Nanobody changes at the surface of archaeal SRP19

The target is an archaeal signal recognition particle 19 kDa protein: MRDHSKWVIWPEYLDARRSRKEGRRVPLNLAIPKPTIKEIIKSAKMLDLNPVYVEDKKYPKNWWASKGLVLVDKKASKEKILKMIAQKIRELRST

The starting nanobody, numbered sequentially along its chain: QVQLVQSGGGLVQAGGSLRLSCAASVRLSDLISIGWYRQAPGKQRELVADIFDGGDTLYADSGKGRFTISRDNAKNTVYLQMNRLKPEDTAVYYCHALGYKGRNPNAWGQGTQVTVSS

Folding the sequences together gives this model.
């Protein structure tokens, strides 16, 4: 109905192992090595972003790994949301 | 299409306990996650607890330490045990399943009222 638009979150956007030229879109100090779809979904749920998983046709049902992407609500700018997700993943890994 | 049938809920005194159940029409392993959200009058729906295909769980801060999500894969059913209930826990609780896009789409249960009196 209203605003079904979502931001596309690729795992490489958050990946500390990638340079910005290789697709990283958060500062290195916020990035996480080997971010997974599962971690992005968990973080987005905690941030109330109503995530949706879109599987990679090459690797269907691989949500626990790094294949595919996550759609999240546009509750803020894409850059701000990427930083929030990255920080939440860091918090999840610290427990 | 995934169907979710909820049971449980009701009126309870503060400090009491309730157990919510949600039966799915598909195997739980065919879902990414299944769990509960809640919506109090005049508030936005919020996450309460979730359990993922691998068995790992996720809890919102509001019920952490008091609520436990569990599942019975043979019965395609998830449970939310809610202990030490507070008036602030009063809400309609909705079971929610997150599916794989193009396979088992998102589904919501019918809602169950939980009322905690002081």
């Amino acid at each position: 109905m209203r605003d079904h638009s979502k931001w596309v979150i690729w795992p490489e956007y958050l990946d500390a192992r990638r340079s910005r030229k290789e697709g990283r879109r958060v500062p290195l100090n916020l990035a996480i090595p080997k971010p997974t779809i599962k971690e992005i979904i968990k973080s987005a749920k905690m941030l109330d972003l109503n995530p949706v998983y879109v599987e990679d046709k090459k690797y269907p049902k691989n949500w626990w790994a790094s294949k595919g992407l996550v759609l999240v609500d546009k509750k803020a700018s894409k850059e701000k949301i990427l930083k929030m997700i990255a920080q939440k993943i860091r918090e999840l890994r610290s427990t | 299409q995934v169907q979710l049938v909820q049971s449980g809920g009701g009126l309870v005194q503060a400090g009491g306990s309730l157990r919510l159940s949600c039966a799915a029409s598909v195997r739980l392993s065919d879902l990414i996650s299944i769990g509960w959200y809640r919506q109090a009058p005049g508030k936005q729906r919020e996450l309460v607890a979730d359990i993922f295909d691998g068995g790992d769980t996720l809890y919102a801060d509001s019920g952490k330490g008091r609520f436990t999500i569990s599942r019975d894969n043979a019965k395609n059913t998830v449970y939310l045990q809610m202990n030490r209930l507070k008036p602030e826990d009063t809400a309609v609780y909705y079971c929610h399943a997150l599916g794989y896009k193009g396979r088992n789409p998102n589904a919501w249960g019918q809602g169950t009222q939980v009322t905690v009196s002081s």

All structures and binding outcomes here are predicted by computation, not measured.

The first step combines H96F and Y100F. The binder's H96 grazes target K45, while Y100, in CDR3, rests against target Y53, K61 and W63. The pair appears neutral for predicted binding and is not kept. F100 holds the same partners, suggesting that the hydroxyl contributes little.

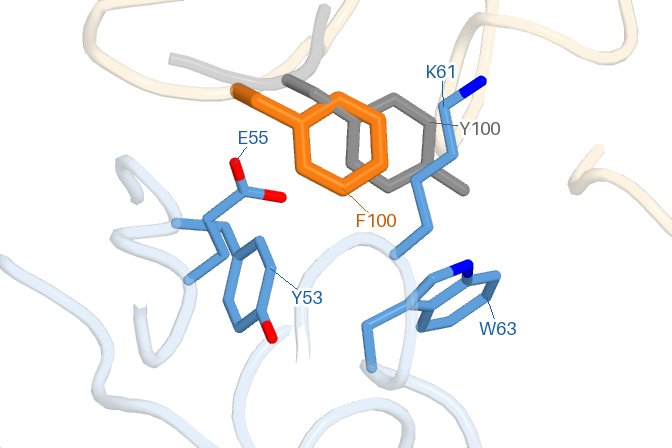
Y100F near target Y53, K61 and W63, with the old side chain gray, the new one orange and target residues blue. The close-ups each come from a single predicted structure, whose polar contacts are dashed; a bond that most other predictions lack is treated as absent in the text.

Next is I32E in CDR1, where the isoleucine lies against target Y53 and W63. The predicted outcome is a large loss. The binder no longer docks convincingly, probably because a carboxylate is costly to bury against aromatic rings.

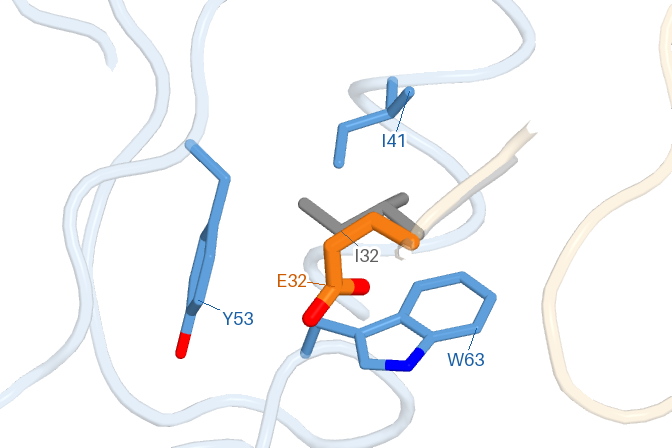
I32E, overlaid on the earlier pose, with target I41, Y53 and W63.

K101V and R103Q remove two CDR3 positive charges that only brush target E55. The computed outcome is no change. Neither replacement holds a contact, so these charges seem to be doing little in this arrangement.

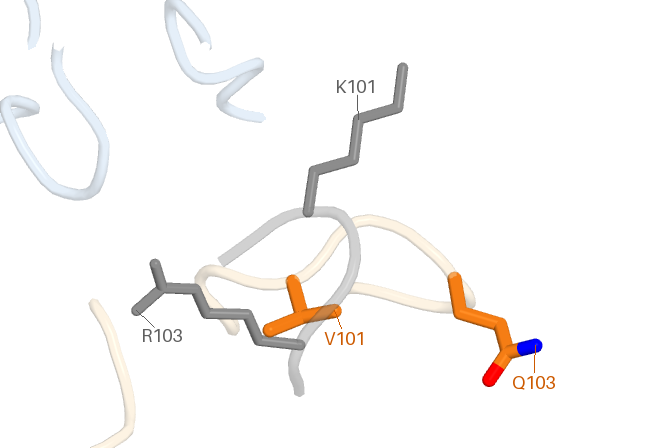
K101V and R103Q, with no target residue near enough to draw.

R103I alone alters the same arginine at the edge of target E55. It probably makes no difference to predicted binding. The isoleucine finds no lasting partner, consistent with a peripheral position.

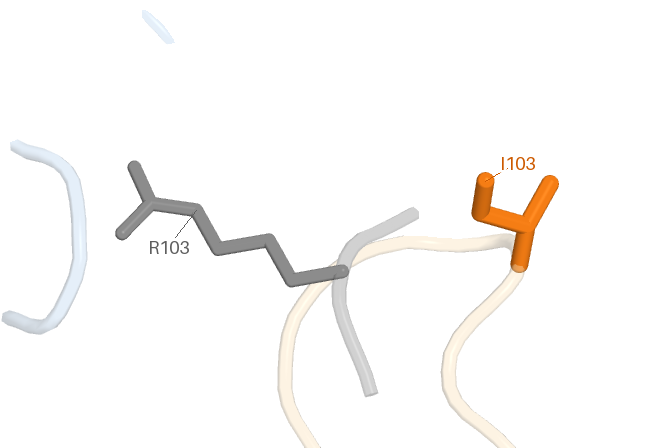
R103I, with no target residue near enough to draw.

S33D comes with Y100L. The CDR1 serine skims target K45, and the tyrosine meets target Y53, K61 and W63. Modelled binding appears to suffer. D33 forms a salt bridge with K45, but framework Y37 loses its hydrogen bond to that lysine and L100 retains only K61. The new bridge may not repay those losses.

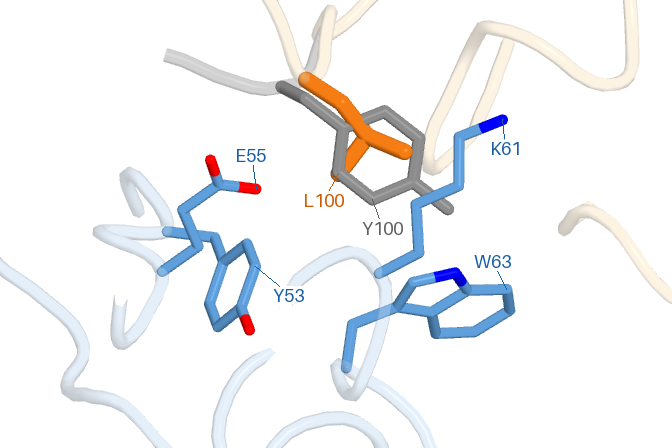
Y100L with target Y53, E55, K61 and W63.

K101A and G102S change a lysine that brushes target E55 and a glycine with no regular partner. The predicted outcome is a gain, and both enter the working design. A101 makes a main-chain hydrogen bond with target Y53, touches V54 and bonds through its backbone to E55, which also takes a hydrogen bond from S102. CDR3 seems to settle along the target's strand, though neither change can be credited alone.

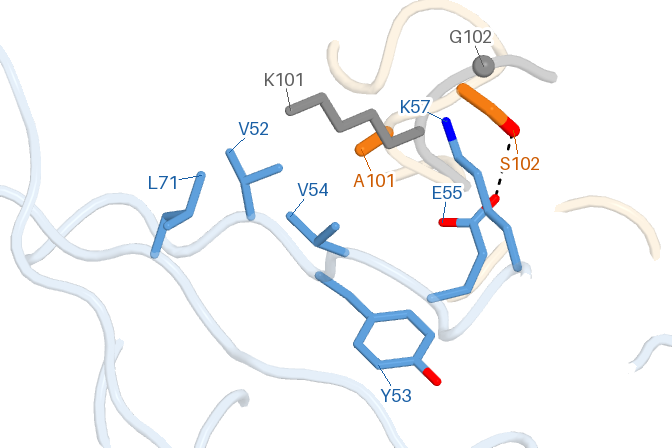
K101A and G102S beside target V52, Y53, V54 and E55.

The next step pairs S33E with F52M. S33 is at the margin of target K45, while CDR2's F52 lies across helical K38, I41, K42 and K45. The computed result is a steep decline, with no reliable placement of the binder. Losing the ring could be responsible, but so could the added glutamate.

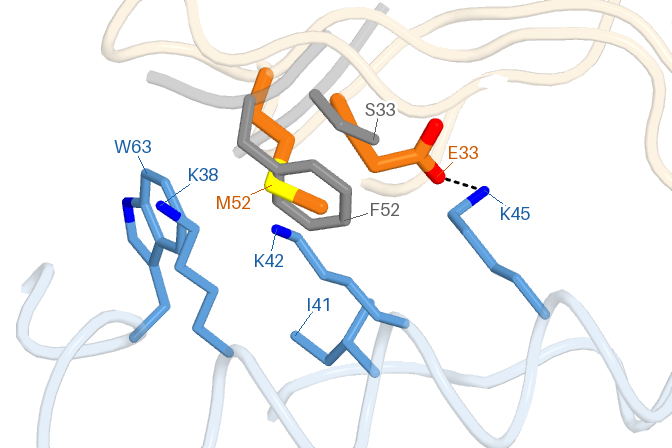
F52M and S33E with target K38, I41, K42, K45 and W63.

L58I and Y100A alter a CDR2 leucine against target K42, K45 and M46 and the tyrosine, now beside target Y53 and E55. Together they probably leave modelled binding where it was, and are set aside. Both replacements keep those partners, so position 100 apparently no longer needs a ring.

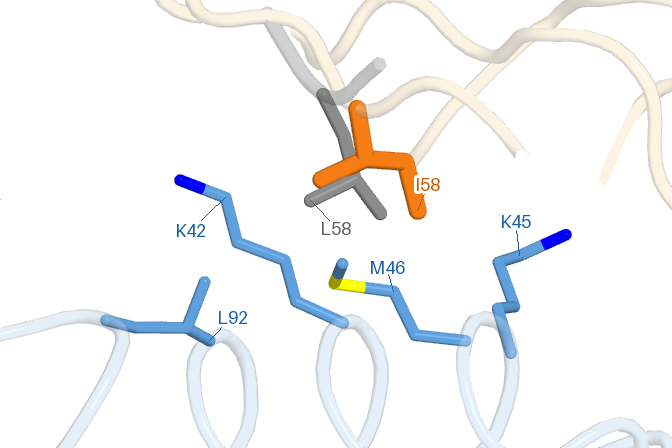
L58I beside target K42, K45 and M46.

F52R and D53G replace the phenylalanine on the target helix and its neighbor, which just reaches target K38. They appear to compromise predicted binding severely. The binder adopts another pose, with R52 against target W10 and salt-bridged to E12. A positive charge plausibly suits the original lysine-rich site poorly, although the glycine may also unsettle CDR2.

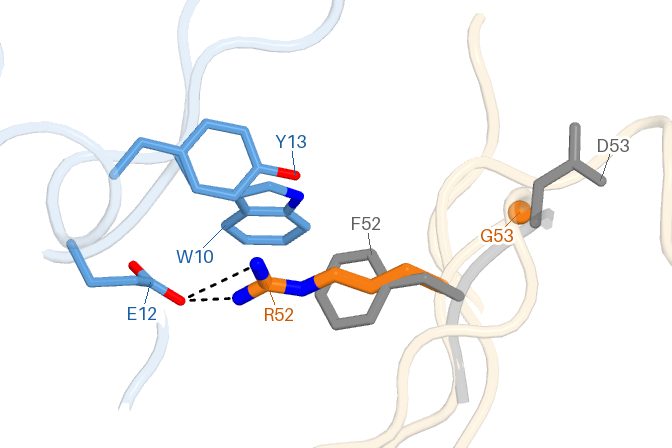
F52R and D53G in the new pose, with target W10, E12 and Y13.

L98I and P105Y both fall in CDR3, where L98 lightly touches target I41, K45 and P51, and P105 sits against V52. Relative to the working design, the predicted outcome is a heavy loss. I98 meets target I41 and Y53, and Y105 spreads over Y53, V54 and E55, but the binder's F52, L58 and Y100 all give up contacts. The bulky tyrosine may be displacing the rest of the interface.

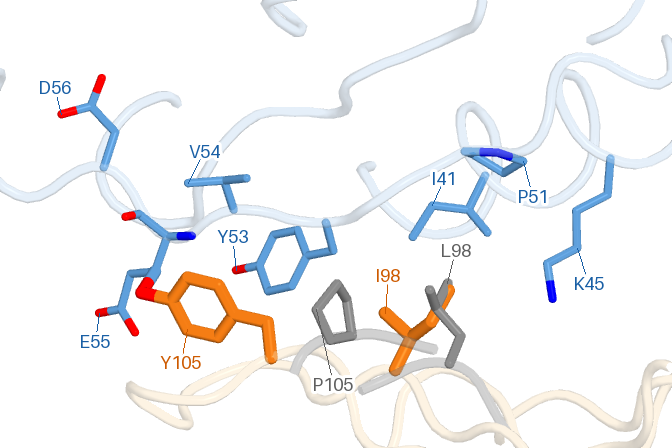
L98I and P105Y with target I41, K45 and the P51 to D56 stretch.

L58S and Y100W shrink the leucine on target K42, K45 and M46 and enlarge the ring beside Y53 and E55. Computed binding declines sharply. S58 only grazes M46, W100 shifts to target W63, and the binder's L47 and D50 lose their packing against K45. Stripping nonpolar cover from the helix is a plausible cause, but the tryptophan may share the blame.

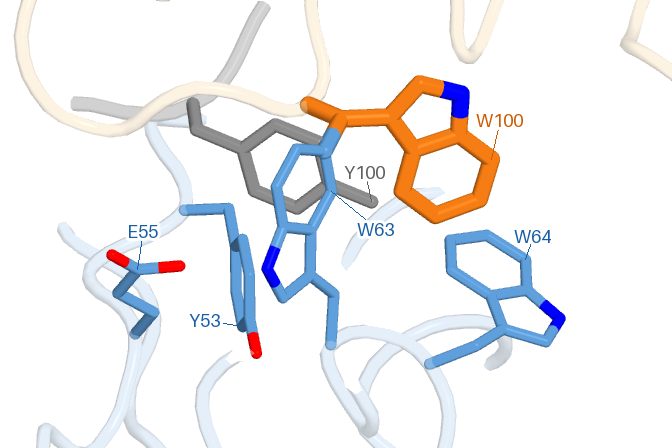
Y100W with target Y53, E55, W63 and W64.

A101N and S102R revisit the pair hydrogen-bonded to target Y53 and E55. They probably make no difference to predicted binding, and are not adopted. N101 loses the strand contacts and R102 leans on target V54. New hydrogen bonds, from binder S33 to target K45 and binder R45 to target N50, may compensate.

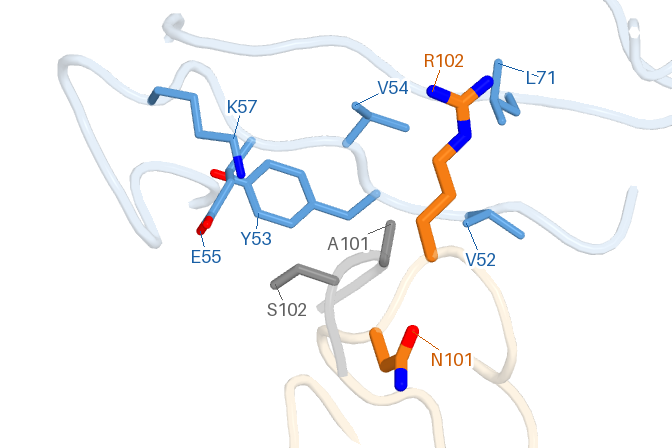
A101N and S102R beside target V52, Y53, V54 and E55.

A101H and P105F put rings in place of the alanine paired with target Y53 and the proline against V52. Modelled binding appears weaker. H101 merely brushes target E55, F105 has no consistent partner, and Y100 leaves target Y53, suggesting that the loop no longer fits along the strand.

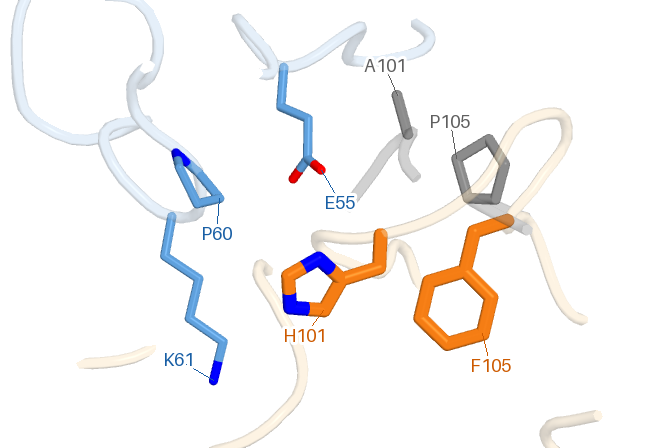
A101H and P105F with target E55, P60 and K61.

Y100D, on its own, changes the tyrosine lying against target Y53 and E55. The predicted outcome is a gain, and it joins the working design. D100 keeps both neighbors and hydrogen-bonds to the backbone of E55, while binder R103 now forms a salt bridge with that glutamate. These bonds seem to outweigh both the repulsion between the nearby acids and some lost packing at target K45, V52 and V54.

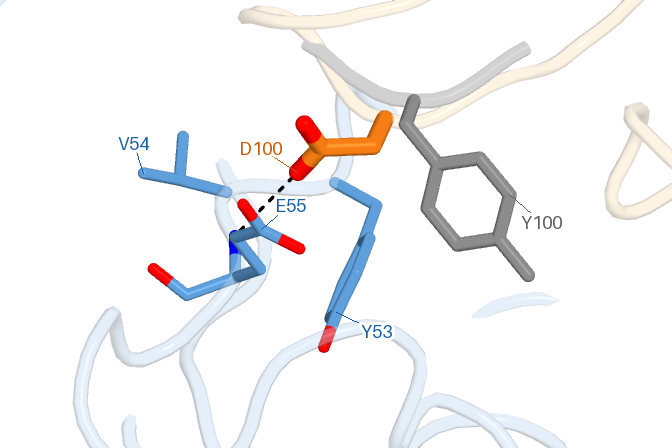
Y100D beside target Y53, V54 and E55.

Y59M and A101N change a CDR2 tyrosine at the fringe of target M46 and the alanine bonded to Y53. The computed outcome is a decline. M59 makes no lasting contact, N101 trades the Y53 bond for contact with target V52, and D100 loses its bond to the E55 backbone. Asparagine was tolerated earlier, so the cost may lie with M59 or with disturbing the newer D100 arrangement.

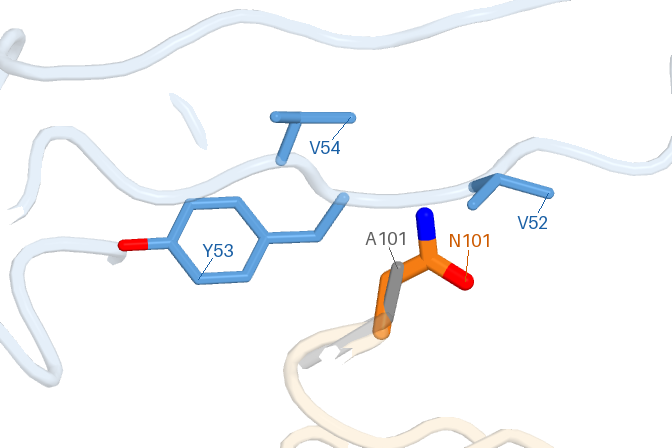
A101N beside target V52, Y53 and V54.

D56T and Y59E move a negative charge within CDR2. D56 bridges target K38 and K42, and Y59 skims M46. The pair probably impairs predicted binding badly, and no convincing complex emerges. Removing the salt bridges is the natural suspect, though E59 is not tested separately.

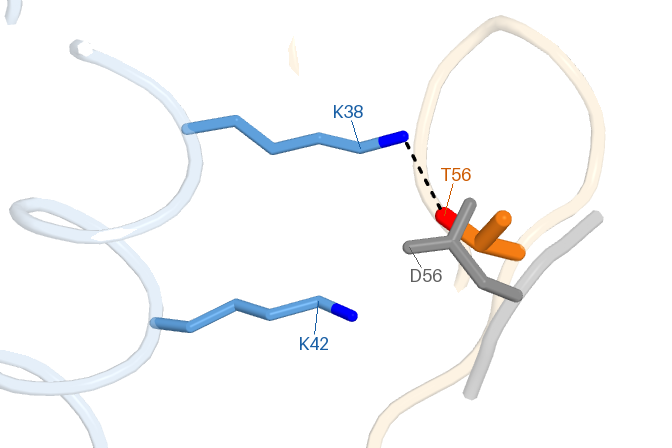
D56T with target K38 and K42.

I32L and L98I swap isomers at two nonpolar positions: I32 lies against target I41, Y53 and W63, and L98 against I41, K45 and P51. They appear to boost modelled binding, and both are kept. L32 retains its partners and I98 keeps only K45, while binder S29 gains a hydrogen bond to target K61 and binder D53 gains bonds to K38 and W63. A subtle reseating of CDR1 and CDR2 may explain it. I98 also featured in the earlier heavy loss, which points toward P105Y as the trouble there.

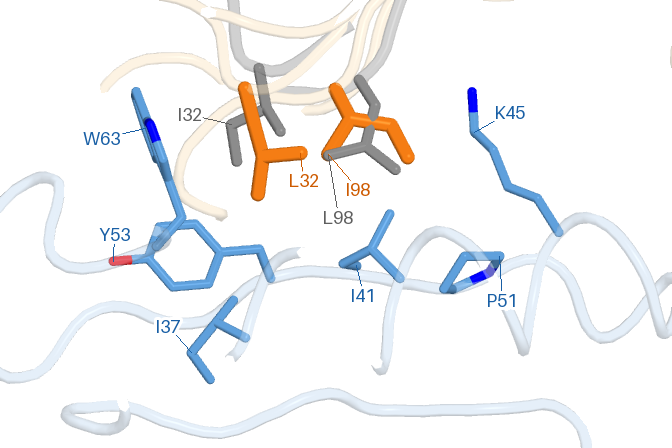
I32L and L98I with target I41, K45, P51, Y53 and W63.

F52W enlarges the ring that now rests on target K38 and K42. The predicted outcome is a large loss. W52 adds contact with target I41, but binder L32 loses that residue, and S29 and D30 both release target K61. The larger ring probably pushes CDR1 out of position.

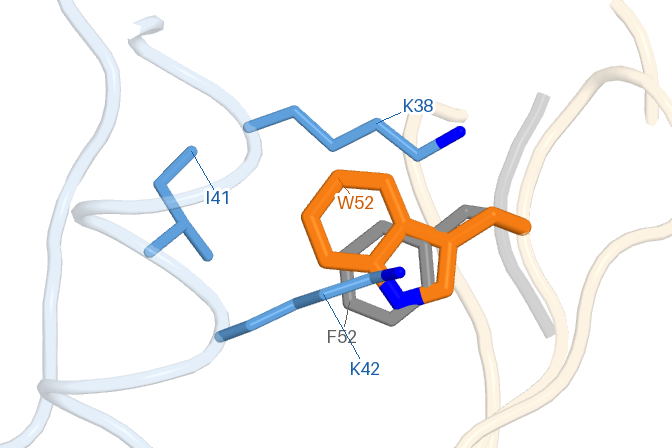
F52W with target K38, I41 and K42.

The best design carries I32L, L98I, Y100D, K101A and G102S. It has a confidently modelled interface and is predicted to bind far better than the start: QVQLVQSGGGLVQAGGSLRLSCAASVRLSDLLSIGWYRQAPGKQRELVADIFDGGDTLYADSGKGRFTISRDNAKNTVYLQMNRLKPEDTAVYYCHAIGDASRNPNAWGQGTQVTVSS

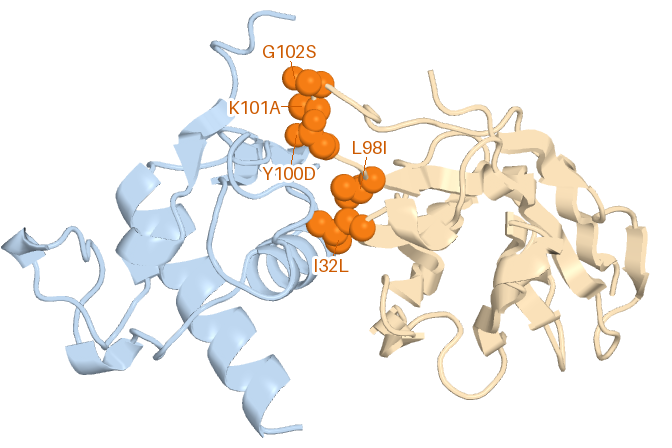
The final complex, target pale blue and binder pale orange, with changed side chains as orange spheres.

Along the target's lysine-rich helix, the predictions favor acids for the charged tips and nonpolar groups for the stems. Binder D56 pairs with K38 and K42, and D50 with K45, while F52, leucine or isoleucine at 58, L47 and I98 supply the cover. Every variant replacing F52 fares much worse, including tryptophan alone. The target's I41, Y53 and W63 patch calls for an aliphatic residue at binder position 32, with D30 nearby bridging to target K61.

At the target's strand, the models favor polar recognition by a compact CDR3: A101 pairing with the Y53 backbone, D100 bonding to the E55 backbone, and R103 meeting the E55 side chain. They argue against an acid at 32 and, less firmly because other changes came along, against rings at 105, serine at 58 and removal of the charge at 56. A new contact is a poor bargain in these predictions when it dislodges established ones.